The starting design was a nanobody that sat against a largely helical, positively charged face of the cell division protein FtsJ from Cohnella.

Target sequence: MKNLFLDDKRVAPDGYVLVKSVRQCIEYLERNAVARLSLDYNLGKNKPKGYRVALYMVRRKKFPPHITIHSNSPRGRMKMYRLLARHKPKGVSLEIRPLPTPLK

Starting nanobody, numbered sequentially rather than by an antibody scheme: QVQLAESGGGLVQPGGSLRLSCSASGGTFRLALMGWYRQAPGKQRELVASIIGSDGTITNYADSVKGRFTISRDNVEKRVYLEMNNLKPEDTAVYYCNAEDEDDDYWGQGTQVTVSS

Folding the sequences together gives this model.
């Protein structure tokens, strides 16, 4: 199984395949078994956001066992977190990096 | 921008039924996660039900309402419904319609549901 990192600017961590767009990420998820998925929210000016990958996973009922949201956008990461937390099966792990600021 | 308006709240006896409606107007959104939240006095707002997809096949319900409440949507009329059956005093709250897309969250003003003898 593969580890997948969605980000338009950052270098992927060691052992991760880099994809830079929502389309690339979804195509990879459709064609490959993914163990770990790390998502950014903002993927460039006027580009679809990582939220759409989260929505894809919920719609297709296809979740990697381990999901990280690594976005620096507090609002964007919480939108993705809430969507995934509410719809993921038990046993799918979901975490935020960096550590979340307390919710207001 | 999208504006949401709820209707259908009211006073009902335990065991009764109500149907809430939420209409969306303004803005452009093609596909939204739509849902109903509720807030009782002194409590935090909680998810009641949500619905994804143009045909409404992906739904999620709070455990406390499963089997009693049904969410549905009409994408042509831009409406979301919450059919509430076998209502209990614990269901008393202000019910809010919600829509969200990748950029924004939208909330209605709320409609009061009171379940009381």
């Amino acid at each position: 199984m593969k580890n997948l990192f969605l980000d338009d600017k950052r270098v992927a961590p060691d052992g991760y395949v880099l994809v830079k767009s929502v389309r690339q990420c979804i195509e990879y998820l459709e064609r490959n078994a993914v163990a770990r998925l790390s998502l950014d929210y903002n993927l460039g000016k006027n580009k679809p956001k990582g939220y759409r990958v989260a929505l894809y996973m919920v719609r297709r009922k296809k979740f990697p066992p381990h999901i990280t949201i690594h976005s620096n956008s507090p609002r964007g990461r919480m939108k993705m977190y809430r969507l995934l937390a509410r719809h993921k099966p038990k046993g799918v792990s979901l975490e935020i990096r960096p550590l979340p600021t307390p919710l207001k | 921008q999208v504006q949401l308006a709820e209707s259908g709240g009211g006073l009902v006896q335990p065991g009764g039924s109500l149907r809430l409606s939420c209409s969306a107007s303004g803005g452009t959104f093609r596909l939204a996660l739509m849902g109903w939240y509720r807030q009782a006095p002194g409590k935090q707002r909680e998810l009641v039900a949500s619905i994804i997809g143009s045909d409404g096949t992906i739904t999620n319900y709070a455990d406390s309402v499963k089997g009693r409440f049904t969410i549905s949507r009409d994408n042509v009329e831009k409406r979301v419904y919450l059919e509430m059956n076998n209502l209990k005093p614990e269901d008393t709250a202000v019910y809010y319609c919600n829509a969200e897309d990748e950029d924004d969250d939208y909330w209605g003003q709320g409609t009061q549901v009171t379940v009381s003898s």

Its acidic CDR3 loop, Glu100 through Asp105, met the target's Tyr41, Lys49, Tyr51, Arg52, Arg75, Lys79 and Arg82. In CDR2, Ile52 rested on the target's Val58, Arg59 and His87, while framework residues Tyr37, Leu47 and Asn60 covered the target's Arg86 and His87. All structures and all effects on binding described here were computed, not measured. Each variant was built on the best design so far, called the baseline.

Leu33 to Ala with Asp103 to Ser gave a large predicted impairment. In CDR1, Leu33 had only grazed the target's Tyr51 and Leu83, while Asp103 had formed a salt bridge with target Lys49. Both substitutions shortened a side chain facing the target, but the variant could not be placed reliably, and neither could be singled out.

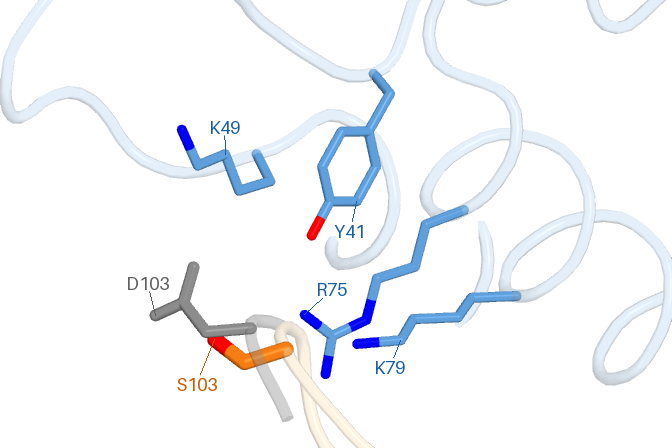
Asp103 to Ser, with the old side chain gray, the new one orange, and target residues Tyr41, Lys49, Arg75 and Lys79 blue. In every panel, a dashed line is a polar contact in that particular model; only those that persist from model to model count as bonds in the text.

With Ile52 to Phe and Asp101 to His in place, the modelled binder fell far short of the baseline and had no dependable pose. A phenyl ring may have been too bulky for Ile52's place against target Val58, Arg59 and His87. Asp101 had bonded to target Lys79 through its backbone, though its charge may also have suited that basic neighborhood.

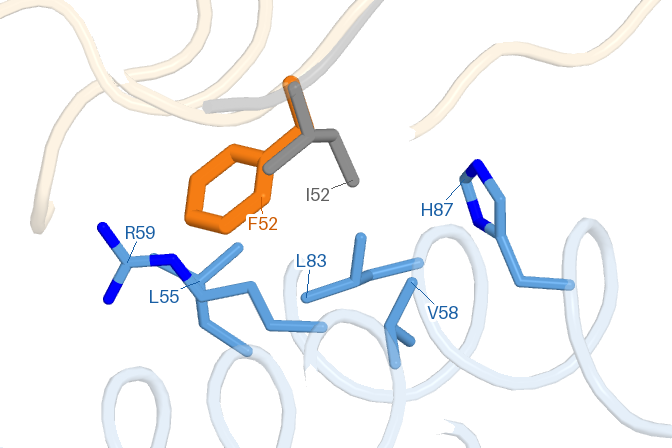
Ile52 to Phe, overlaid on the baseline pose beside target Val58, Arg59 and His87.

For the variant combining Glu100 to Pro and Asp103 to Gly, expected binding was far weaker than the baseline's. Glu100 had hydrogen-bonded to target Tyr51, and the replaced acids had paired with target Lys79 and Lys49. No clear pose emerged. Besides removing charge, rigid proline and flexible glycine could have reshaped the loop.

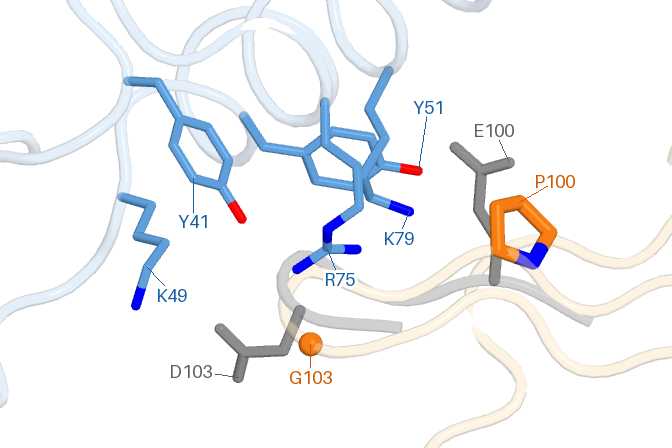
Glu100 to Pro and Asp103 to Gly, overlaid on the baseline pose near target Lys49, Tyr51 and Lys79.

Leu33 to Ala with Asp105 to Glu was expected to weaken binding greatly. Leu33's contact had been slight, whereas Asp105 had formed salt bridges with target Lys79 and Arg82. Glutamate kept the charge but added a methylene, so reach may have mattered, although there was no trustworthy pose to confirm it.

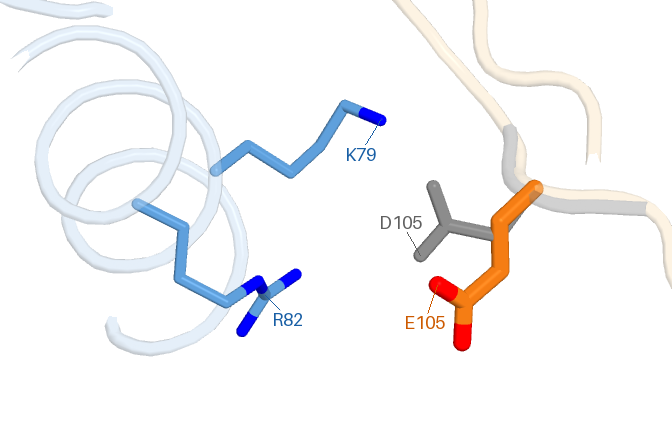
Asp105 to Glu, overlaid on the baseline pose near target Lys79 and Arg82.

The predicted outcome of Thr57 to Ser with Asp103 to Ser was an improvement. Binder position 57 made no lasting contact before or after. Ser103 gave up the salt bridge to target Lys49 but kept its backbone hydrogen bond to target Arg75. That bridge therefore seemed dispensable, though the contacts did not explain the gain. Both substitutions entered the baseline.

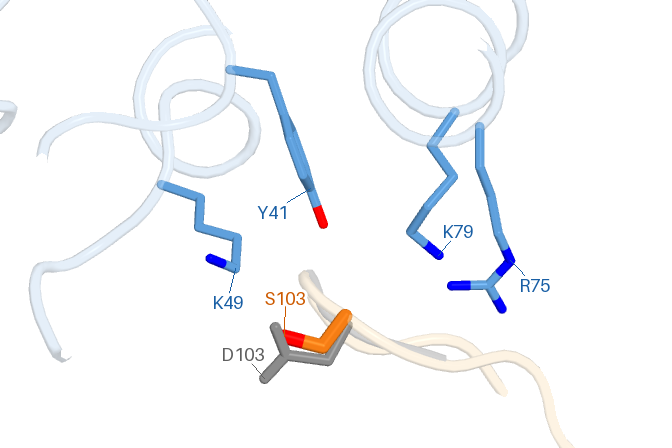
Asp103 to Ser among target Tyr41, Lys49, Arg75 and Lys79.

Ile58 to Tyr with Glu102 to Trp brought a severe computed impairment. Ile58 had only brushed the target, but Glu102 had lain against target Lys49, Tyr51 and Arg52, hydrogen-bonding to the lysine's backbone and pairing with the arginine. A bulky, neutral indole was presumably a poor replacement for that carboxylate, and the variant found no convincing placement.

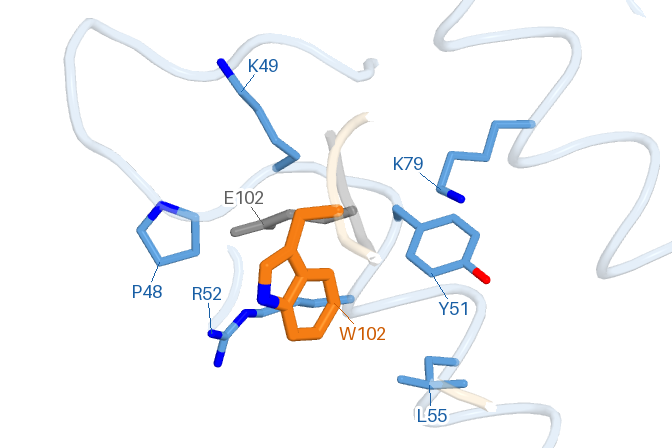
Glu102 to Trp beside target Lys49, Tyr51 and Arg52.

Carrying Gly53 to Glu and Glu102 to Tyr, the binder was predicted to underperform the baseline badly, and its position was uncertain. Gly53 had lain at the edge of target Arg59, a plausible partner for an acid. Any benefit there may have been outweighed by another aromatic ring replacing the charge that held target Arg52.

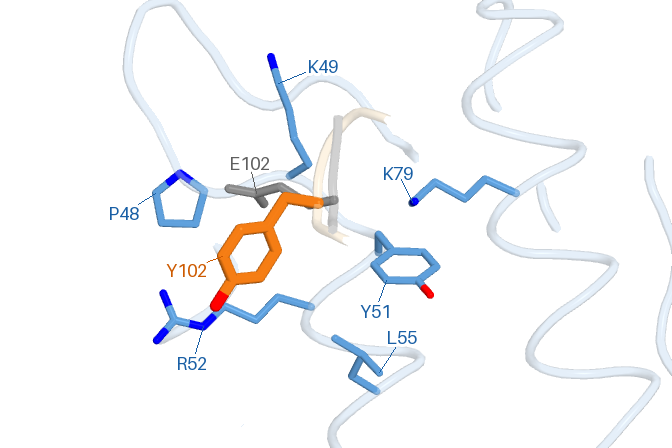
Glu102 to Tyr beside target Lys49, Tyr51 and Arg52.

For Leu33 to Phe with Glu100 to Gly, binding was projected to be much weaker than the baseline's. Glycine removed the side chain that had engaged target Tyr51 and Lys79, while phenylalanine added bulk near the same tyrosine. Without a reliable pose, lost bonds and crowding both remained possible explanations.

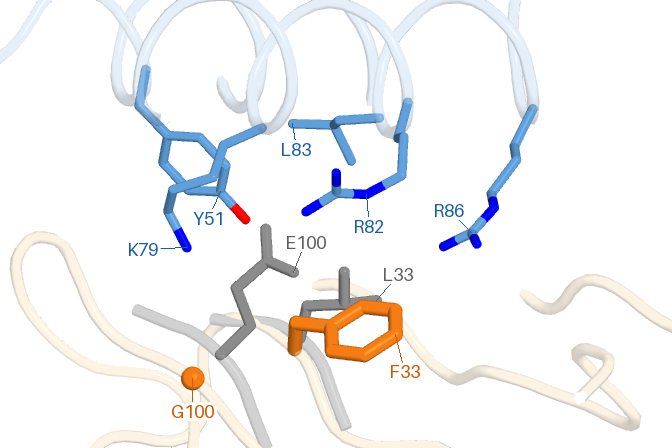
Leu33 to Phe and Glu100 to Gly, overlaid on the baseline pose near target Tyr51, Lys79 and Leu83.

Glu100 to Ile with Glu102 to His was expected to reduce binding sharply, and no settled complex emerged. These glutamates had both leaned on target Tyr51 while pairing with target Lys79 and Arg52, respectively. Neither a hydrocarbon nor a mostly neutral imidazole could supply those salt bridges, which probably accounted for the decline.

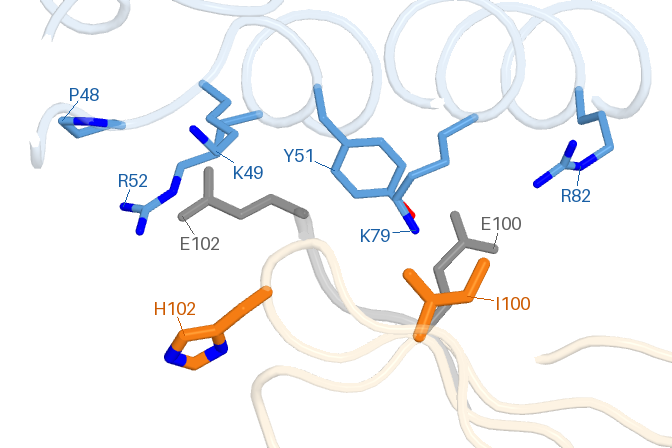
Glu100 to Ile and Glu102 to His, overlaid on the baseline pose near target Tyr51, Arg52 and Lys79.

The computed result of Phe29 to Ser with Leu33 to Ala was a large loss, with no credible pose. Phe29 had made no persistent contact and Leu33 only glancing ones, so the interface offered little explanation. Trimming these hydrophobic side chains might instead have disturbed the shape of CDR1.

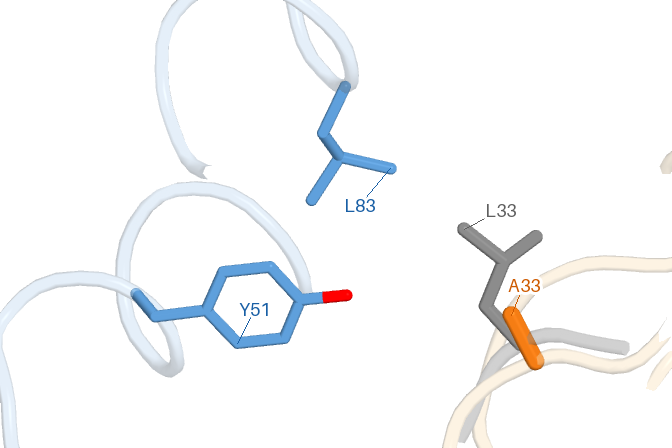
Leu33 to Ala, overlaid on the baseline pose near target Tyr51 and Leu83.

Ile52 to Val with Asp105 to Ser meant a major predicted impairment. The smaller valine still lay against target Arg59 but let go of Val58 and His87. Neutral Ser105 merely skimmed target Arg75 and Lys79, with which Asp105 had formed salt bridges in this baseline. The binder's Glu100 also lost its hold on target Tyr51. New contacts from the binder's Ser50 and Asn60 to target His87 apparently did not compensate.

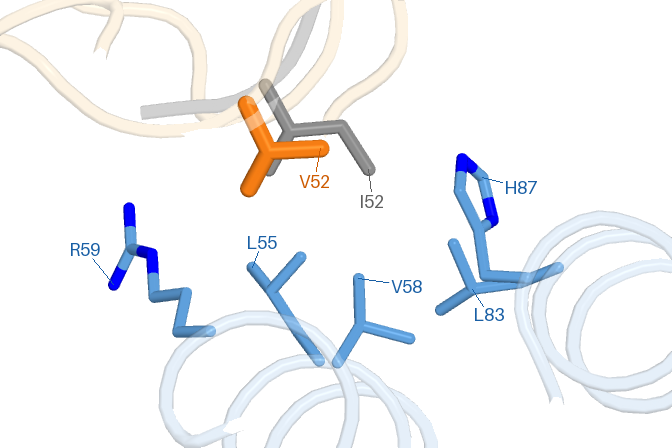
Ile52 to Val beside target Val58, Arg59 and His87.

With Ser103 to Asp and Asp105 to Glu in place, the modelled binder underperformed the baseline. Asp103 recovered its salt bridge to target Lys49, while the longer Glu105 turned from target Arg75 and Lys79 to Arg82 and Arg86. Framework contacts grew, but Ile52 slipped off target His87. Placement of charge seemed to matter more than its total amount.

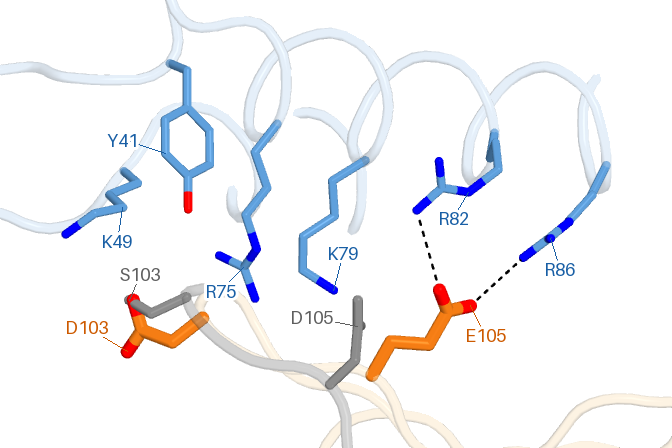
Ser103 to Asp and Asp105 to Glu among target Lys49, Arg75, Lys79, Arg82 and Arg86.

For the variant with Gly53 to Ile and Asp55 to Trp, expected binding was stronger than the baseline's. Ile53 made no stable contact, but Trp55, unlike the aspartate before it, lay against target Arg59. Aromatic rings pack well on arginine, making this a plausible contributor, though it was never tested alone. The binder's Ala32 also gained packing on target Tyr51, while some packing on target His87 and Lys79 was lost. Both substitutions were carried forward.

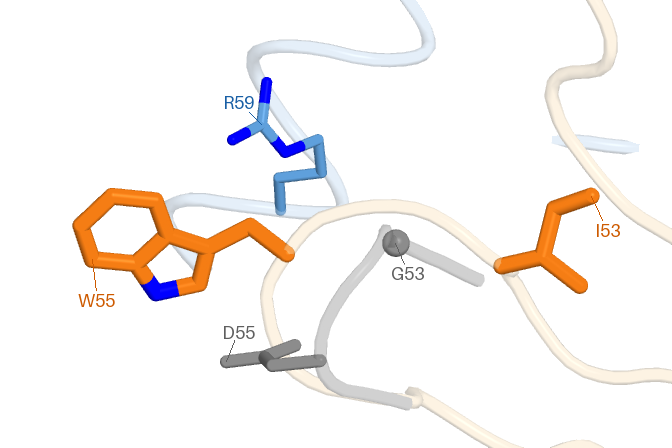
Gly53 to Ile and Asp55 to Trp beside target Arg59.

Asp101 to Leu with Asp105 to Met was predicted to weaken binding drastically. Both aspartates had engaged target Lys79, the first through its backbone and the second by a salt bridge. Greasy side chains were probably ill suited to this charged surface, and the variant's placement was left unresolved.

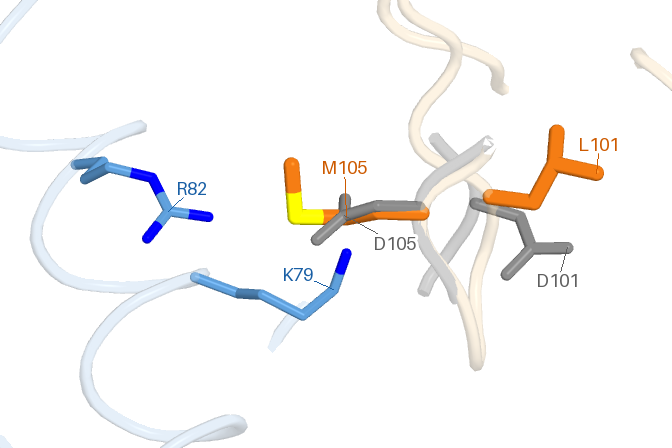
Asp101 to Leu and Asp105 to Met, overlaid on the baseline pose near target Lys79 and Arg82.

The modelled effect of Arg30 to Lys with Leu33 to Ala was an improvement, and both joined the baseline. Neither new residue touched the target consistently. Elsewhere, the binder's Ile52 shifted from target Leu55 to His87, Ile58 gained packing on target Lys61, and Glu100 lost its salt bridge to target Lys79. The benefit was therefore probably indirect. Ala33 had appeared earlier in variants that fared very poorly, so its effect seemed to depend on the surrounding sequence.

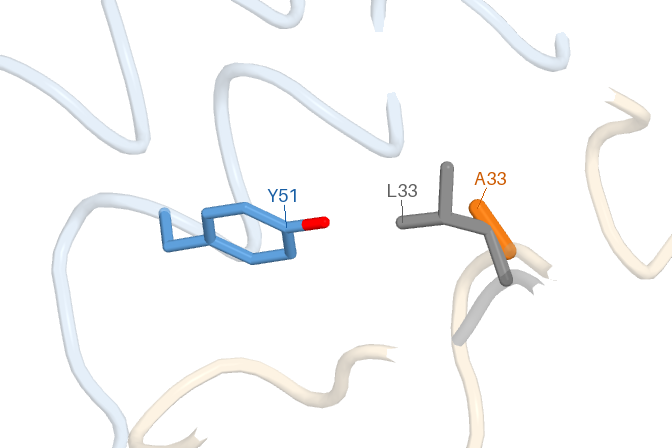
Leu33 to Ala near target Tyr51.

Leu31 to Tyr with Asp101 to Glu produced a steep predicted impairment, leaving no well-defined pose. Leu31 had scarcely reached target Arg59, and Asp101's backbone bond to target Lys79 was in principle still available to glutamate. The old contacts gave no clear reason, although both replacements added bulk.

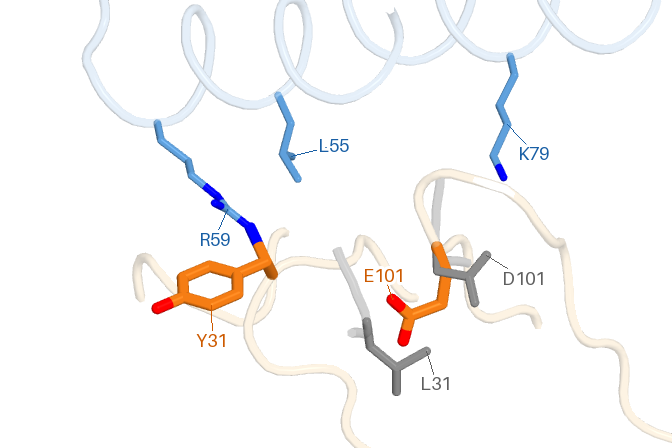
Leu31 to Tyr and Asp101 to Glu with target Leu55, Arg59 and Lys79.

With Ile52 to Val and Ile58 to Gly, the binder was predicted to trail the baseline by a wide margin. This time Val52 kept its contacts with target Val58 and His87. Gly58, however, surrendered isoleucine's packing against target Val58, Arg59 and Lys61, the likelier cause. The binder's Tyr37 also lost its hydrogen bond to target Arg86, and Glu100 traded packing on target Tyr51 for a salt bridge to that arginine.

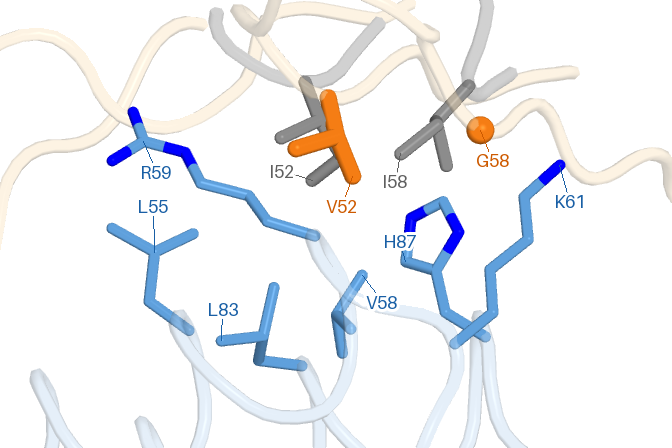
Ile52 to Val and Ile58 to Gly beside target Val58, Arg59, Lys61 and His87.

For Phe29 to Ser with Asp101 to Thr, computed binding was far below the baseline's. Binder position 29 still made no steady contact, and Thr101 preserved the backbone bond to target Lys79. CDR2 lost packing on target Lys61 and gained some on Leu55. These small shifts hardly explained so large a drop; lost charge or altered loop support might have contributed.

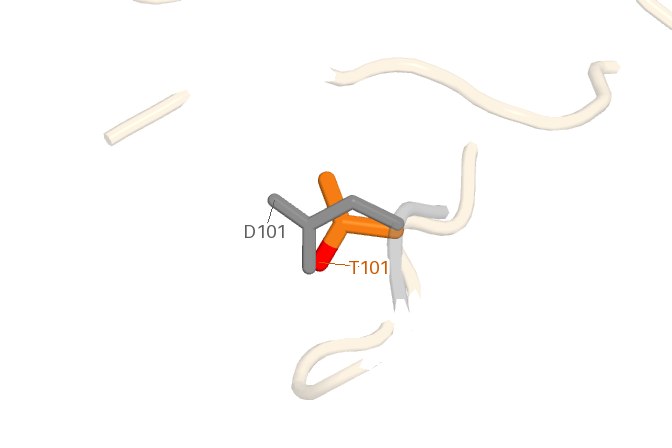
Asp101 to Thr, with no target residue near enough to be drawn.

Ser50 to Asn with Asp105 to Gln was expected to weaken binding severely, and the complex could not be modelled with confidence. Ser50 had lightly touched target His87, while Asp105 had paired with target Arg75 and Lys79. A neutral amide cannot form those salt bridges, a likely cost, although crowding by Asn50 could not be excluded.

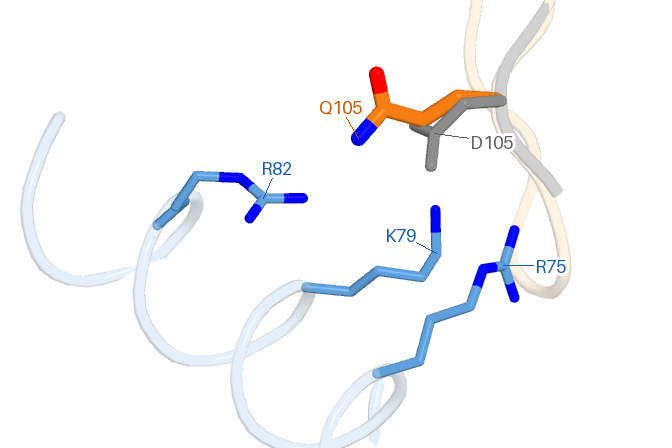
Asp105 to Gln, overlaid on the baseline pose near target Arg75, Lys79 and Arg82.

The best design overall carried Arg30 to Lys, Leu33 to Ala, Gly53 to Ile, Asp55 to Trp, Thr57 to Ser and Asp103 to Ser. It was predicted to be far better than the start, with a confidently modelled interface. In that final structure, target Arg59 was held by the binder's Ser54 and the backbone of Ile53, so the earlier Trp55 contact deserved some caution.

Final sequence: QVQLAESGGGLVQPGGSLRLSCSASGGTFKLAAMGWYRQAPGKQRELVASIIISWGSITNYADSVKGRFTISRDNVEKRVYLEMNNLKPEDTAVYYCNAEDESDDYWGQGTQVTVSS

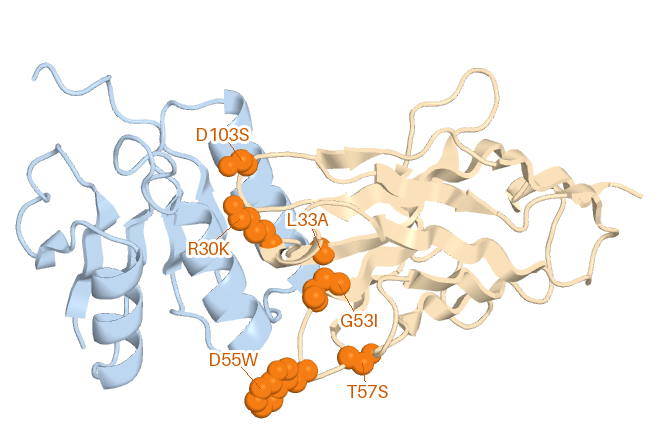
The whole final complex, with the target pale blue, the binder pale orange, and side chains that differ from the start as orange spheres.

Against this target, the predictions favored precisely placed acids in CDR3: Glu102 at target Lys49, Tyr51 and Arg52, Glu100 at target Tyr51, and the short Asp105 at target Arg75 and Lys79, supported by Asp101 and Asp104. At binder position 103, a small serine making a backbone bond sufficed. They also favored branched hydrophobic side chains, Ile52 and Ile58, around target Val58, with framework Tyr37, Leu47 and Asn60 holding target Arg86. The predicted gains came from variants that changed the margins and kept this core. Because substitutions always came in pairs, individual blame remained an inference, but the changes to avoid appeared to be neutralizing the core acids, lengthening Asp101 or Asp105, resizing either isoleucine, and replacing Phe29 with serine.